The target is a DUF2007 domain-containing protein from Alphaproteobacteria, possibly a single domain of it: MEEVFRTNDLIKLSYVEHLLQEAGIDYFVADQHISAVEGNIGAFPRRVMVQEAVKEHALAALAGVDKG

The starting binder is a nanobody, numbered sequentially along its chain: QVQLQESGGGLVQAGGSLRLSCAASGSISSIEVMGWYRQAPGKEREFVAGIDIDGNTGYADSVKGRFTISRDNAKNTVYLQMNSLKPEDTAVYYCAVFQGVRFADDYSISRLKPYWGQGTQVTVSS

Co-folded model of the target and the binder:
Amino acid sequence: MEEVFRTNDLIKLSYVEHLLQEAGIDYFVADQHISAVEGNIGAFPRRVMVQEAVKEHALAALAGVDKG
Amino acid sequence: QVQLQESGGGLVQAGGSLRLSCAASGSISSIEVMGWYRQAPGKEREFVAGIDIDGNTGYADSVKGRFTISRDNAKNTVYLQMNSLKPEDTAVYYCAVFQGVRFADDYSISRLKPYWGQGTQVTVSS
């Protein structure tokens, strides 16, 4: 599994997921939030993950998205 | 199941304003983002504006300063105030909601499931 995007911005995440879905690319979002019980709560980005075989296709589909 | 009811489109002269509304109903408990996309004839559907559960907003560059997205949480309704409309804003506008879905075996893995409205036509005449 390869990371193709990461963001703390849920709105940008929704757009990224829309682009991947429109392109027919299988993906998932890895949530790095740790249980609040541990007390290690910080700004952890959500990571958009794809299989290696589709990484270049996914990167091309996201080429216009601002990574900021 | 999420159902969306859009309203507010129409014909307006350039420089005018319109306000779009979209009410969400049904299984709305895990909606993370609500927003608007638009599609002009012969073009792909493009992002216009979004608002998340914390009230953060985002806009396409082509509409910044002219459009304002807002949300009424009590009514589960999102609004798009469109000011200073231009002919290039002519499109079908789709309400979009994105529901977070977790994998059964690993809740640290998710996907956004999109729901789309039927679309409302906005036509801006010069």

All structures here were computed, and every effect on binding is a judgment drawn from the modelled interface rather than a measurement.

The first variant, S108->D in CDR3, had much lower predicted affinity than the starting design. S108 had formed a backbone-to-backbone hydrogen bond with the target's D31, and with aspartate there the binder could no longer be placed reliably. A larger side chain may have disturbed that pairing, with the nearby acid possibly adding repulsion.

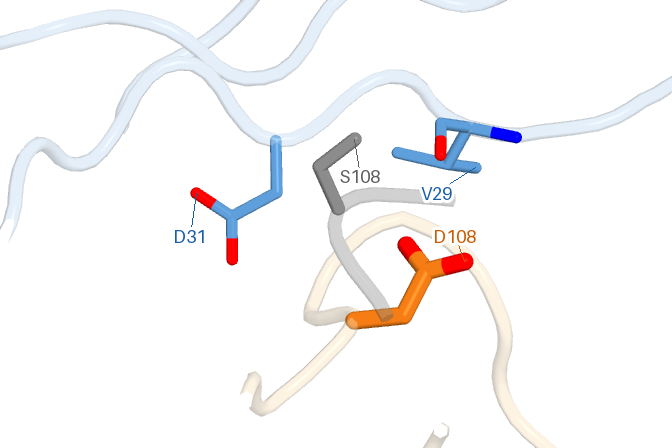
S108->D laid onto the earlier pose beside target V29 and D31, with the old side chain gray, the new one orange and target residues blue. In every panel, a dashed line is a polar contact in that particular model; a bond that most other predictions lack is treated as absent in the text.

D52->S, in CDR2, left predicted affinity essentially unchanged and was not kept. Serine lay against L10 of the target helix as aspartate had, although the binder's L112 lost touch with target L13. The carboxylate seemed to contribute little here.

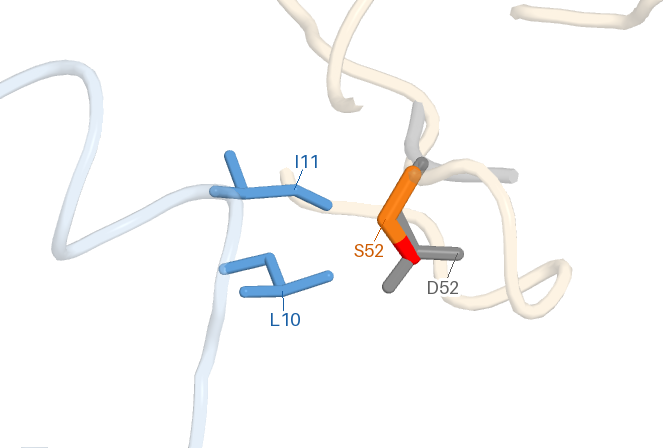
D52->S with target L10 and I11.

With S110->T in CDR3, predicted affinity was lower. Both residues made the same backbone hydrogen bond to V29 in the target strand, so the contacts did not explain the loss.

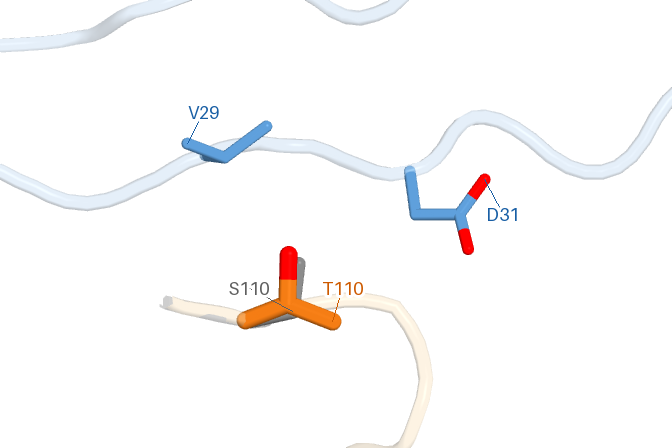
S110->T with target V29 and D31.

Next door, I109->R raised predicted affinity and gave the new working design. Arginine rested against the target's F28, as isoleucine had, and found no new partner. Its flexible, unbranched chain may have fitted the aromatic ring more comfortably, though that is only an inference.

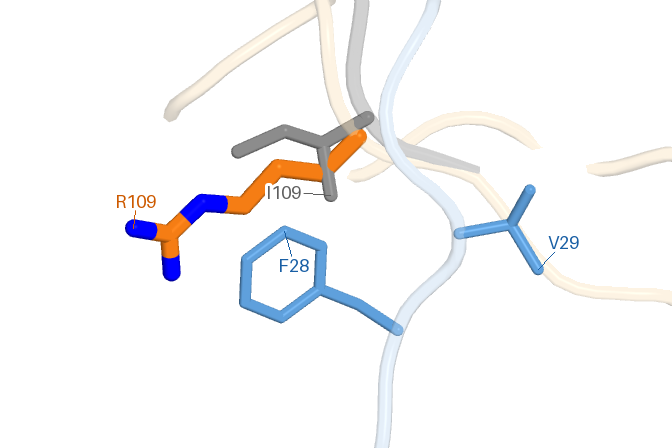
I109->R with target F28 and V29.

Predicted affinity fell sharply with R111->G, also in CDR3. In the working design this arginine lay against the target's Y27, and without it no dependable binding mode emerged. Glycine removes the whole side chain and frees the backbone, so it probably cost both the contact and some of the loop's order.

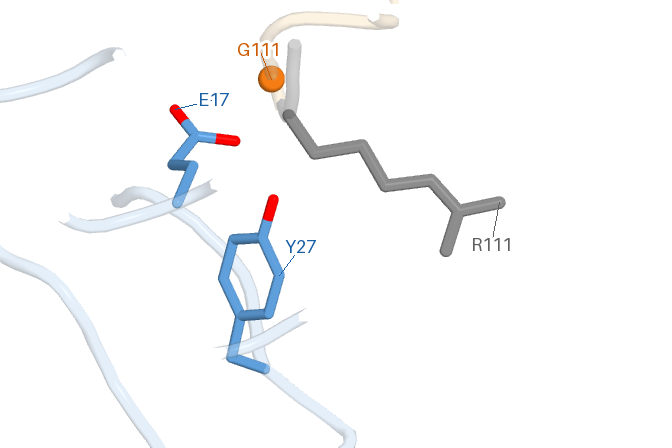
R111->G laid onto the earlier pose, with target E17 and Y27.

G50->L in CDR2 came out far lower in predicted affinity. Glycine had only grazed the target's I11. Leucine made full contact with it, but the binder's V33 and F47 both lost theirs. The space above glycine was apparently what let I11 settle against those neighbours.

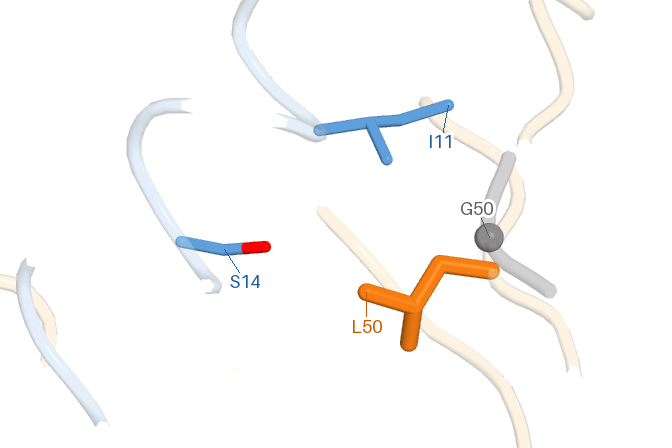
G50->L with target I11 and S14.

For R109->W, predicted affinity was much lower. Where arginine had met only F28, tryptophan spread across target F28, V29, A30 and M49, while the binder's D52 came away from L10. The rigid indole may have propped the binder out of its seat on the helix, at a cost the wider contact could not repay.

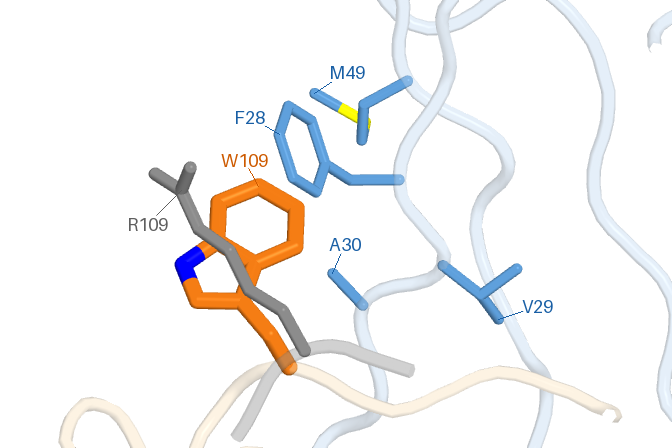
R109->W with target F28, V29, A30 and M49.

S108->N caused a large drop in predicted affinity. The binder shifted on the target, and the backbone hydrogen bond from this position moved from D31 to V29. Since neutral asparagine fared badly too, charge alone could not account for the aspartate result. More likely, serine's small size helped keep CDR3 in register with the target strand.

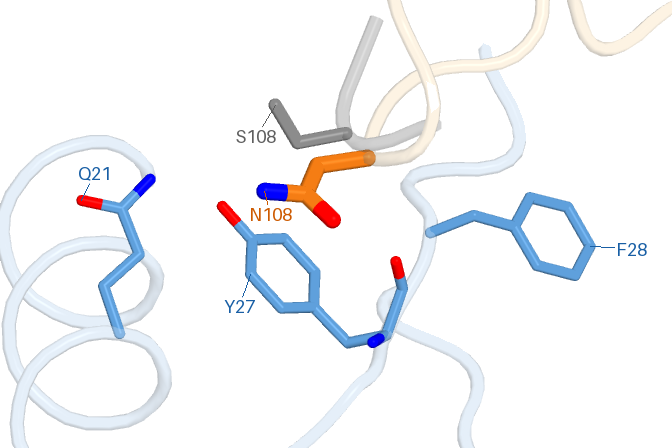
S108->N, with the old binder laid onto the new pose and target Q21, Y27 and F28 drawn.

L112->M in CDR3 made no real difference to predicted affinity, so leucine stayed. Methionine retained the contacts with target S14 and E17 and the backbone hydrogen bonds to E17 and Q21, and also reached L10 and L13. The extra reach earned nothing, suggesting that either aliphatic side chain covered this part of the helix well enough.

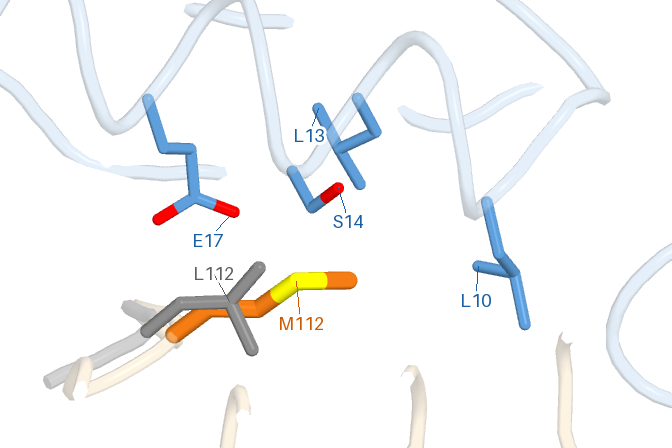
L112->M with target L10, L13, S14 and E17.

In CDR1, V33->L lowered predicted affinity. Valine had nestled against target L10, I11 and S14, whereas leucine kept only I11 and S14. The binder's E32 also lost its salt bridge to R46 and D52 left L10, which a new contact between binder Y107 and target I34 did not offset. Branching one carbon farther from the backbone probably made a poorer fit to the helix.

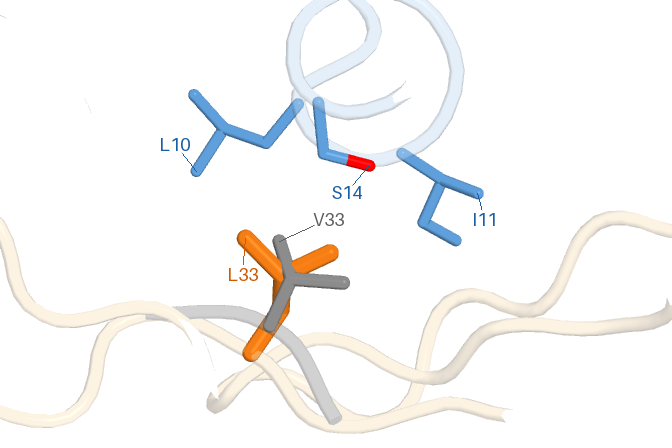
V33->L with target L10, I11 and S14.

Predicted affinity was higher with G100->R in CDR3, and this mutation joined I109->R in the working design. Glycine had made no consistent contact, while arginine formed a salt bridge with E17 on the target helix, and the binder's E32 now touched L10. The new charge also lay near the target's R46, but pairing with E17 appeared to outweigh any repulsion.

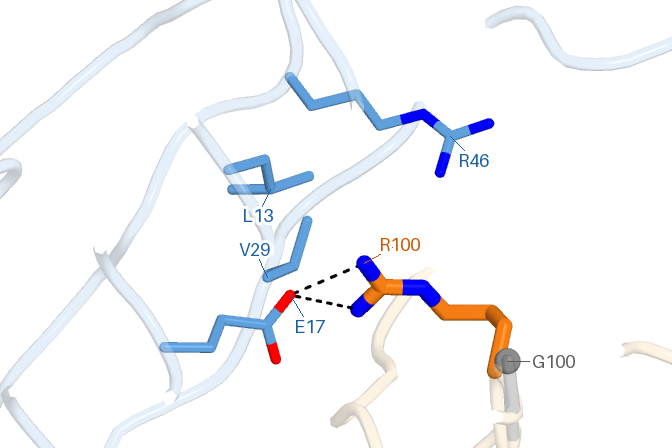
G100->R with target L13, E17, V29 and R46.

G50->I had lower predicted affinity than this working design. Isoleucine pressed on target I11, which glycine had scarcely reached, but the binder's V33 lost I11 and framework Y37 lost both Y15 and H18. As with leucine, filling this space seemed to push the helix away from its existing partners.

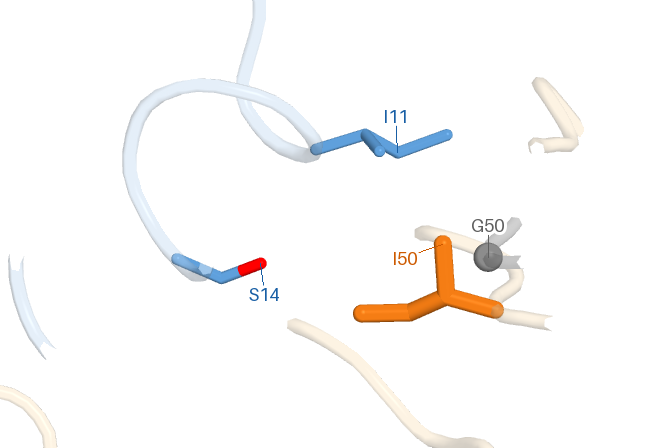
G50->I with target I11 and S14.

R100->F brought predicted affinity down steeply. Phenylalanine gave up the salt bridge with E17 for nonpolar contacts with target L10, L13 and V29. The binder's L112 gained L13, but E32 and D52 both lost L10. Even though the like-charge approach to R46 was gone, the ring was a poor substitute, probably because it left E17 without its charged partner and crowded the area around L10.

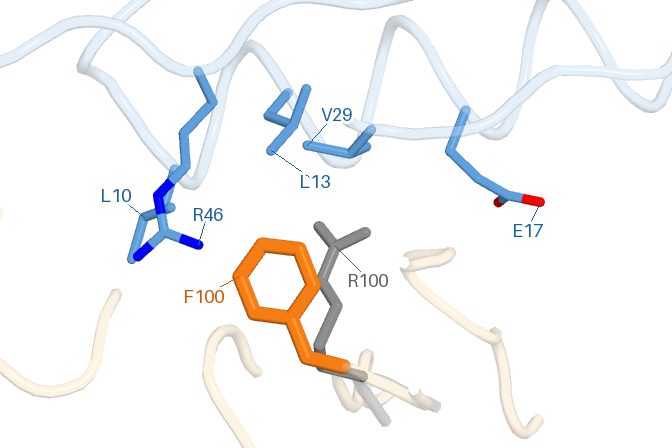
R100->F with target L10, L13, E17, V29 and R46.

Predicted affinity held about level with V33->I, which was not carried forward. Isoleucine preserved valine's contacts with target L10, I11 and S14, although the binder's F98 slipped off S14. Set beside the leucine result, this suggested that branching at the beta carbon mattered more than an additional carbon.

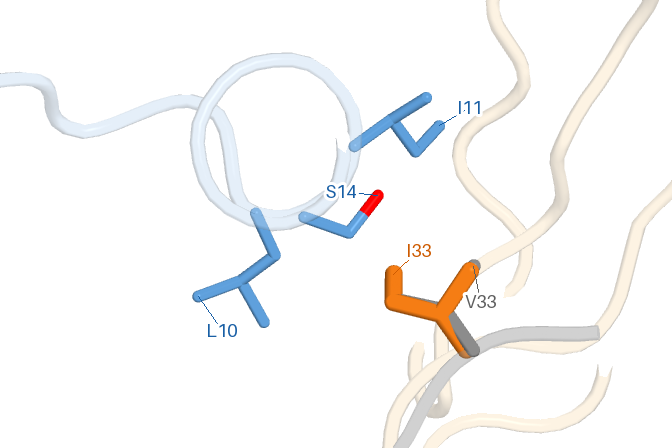
V33->I with target L10, I11 and S14.

R102->Y in CDR3 was neutral for predicted affinity, and arginine was retained. It had formed a salt bridge with target D31 while sitting close to the like-charged R46. Tyrosine only brushed D31, so the attraction and the repulsion disappeared together and may have roughly cancelled.

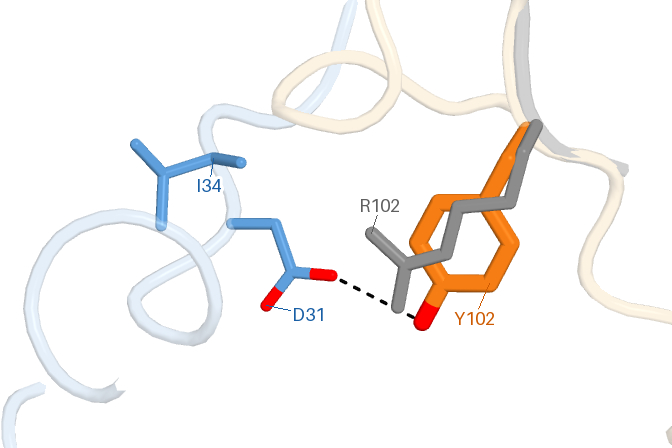
R102->Y with target D31 and I34.

R109->M gave much the same predicted affinity and was not adopted. Methionine lay against target F28 just as arginine did. A positive charge therefore seemed unnecessary here. What the two shared, and isoleucine and tryptophan lacked, was a long, flexible, unbranched chain.

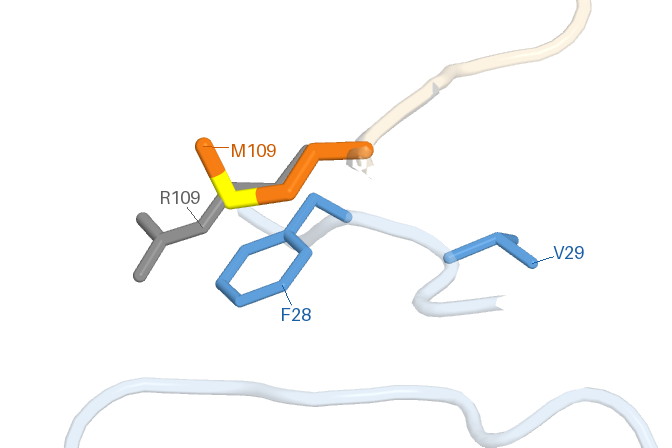
R109->M with target F28 and V29.

With E32->Y in CDR1, predicted affinity declined. Glutamate had touched target L10 and formed a salt bridge with R46, despite lying near the acidic E17. Tyrosine kept L10, added S14 and hydrogen-bonded to E17. Elsewhere, the binder's L112 gained a backbone hydrogen bond to Y27, and R100 was no longer close to R46. These changes looked helpful, so the lost salt bridge was the likeliest reason for the decline.

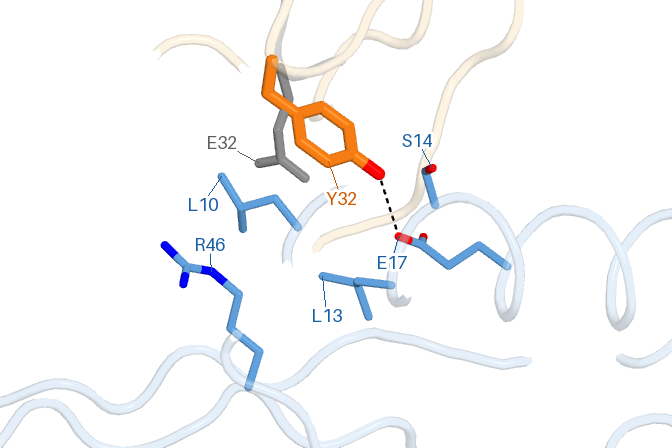
E32->Y with target L10, L13, S14, E17 and R46.

The best design overall carried I109->R + G100->R, with a confidently modelled interface and far higher predicted affinity than the starting nanobody: QVQLQESGGGLVQAGGSLRLSCAASGSISSIEVMGWYRQAPGKEREFVAGIDIDGNTGYADSVKGRFTISRDNAKNTVYLQMNSLKPEDTAVYYCAVFQRVRFADDYSRSRLKPYWGQGTQVTVSS

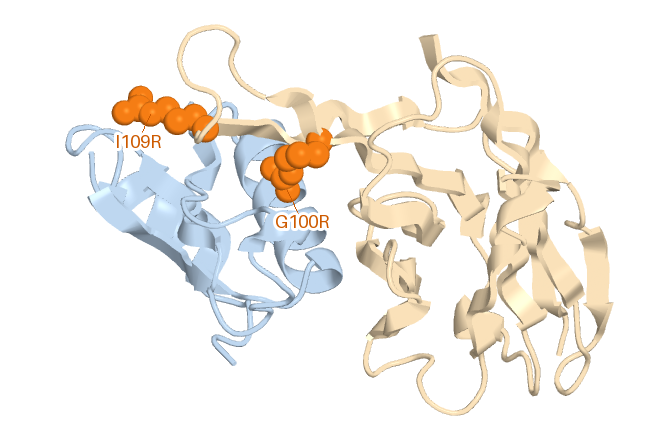
The whole final complex, with the target pale blue, the binder pale orange and the side chains that differ from the start as orange spheres.

Taken together, the predictions favored a binder that held the target's strand and helix at once. Along the strand and its flanking loops, binder S108 and S110 paired their backbones with D31 and V29, and serine was preferred to every replacement tried at either site. Position 109 did best with a flexible, unbranched side chain, arginine or methionine, against F28, which the binder's F103 also touched. R111 lay against Y27 and, in the final design, formed a salt bridge with D26. Reducing it to glycine was very costly.

On the helix, the predictions favored valine or isoleucine at binder position 33 against L10, I11 and S14, glycine at 50 to leave room for I11, and leucine or methionine at 112 beside S14 and E17. Framework Y37, F47 and W116 covered the patch formed by I11, Y15 and H18, though they were never varied. The charges that appeared most useful were binder R100 opposite E17 and binder E32 opposite R46, while those at 52 and 102 could be removed with little predicted effect.

The changes to avoid were larger residues at 108 and 110, bulk at 50, leucine at 33, and aromatic rings at 32, 100 or 109. Several of these made new contacts and still lowered predicted affinity, apparently because they displaced interactions that mattered more.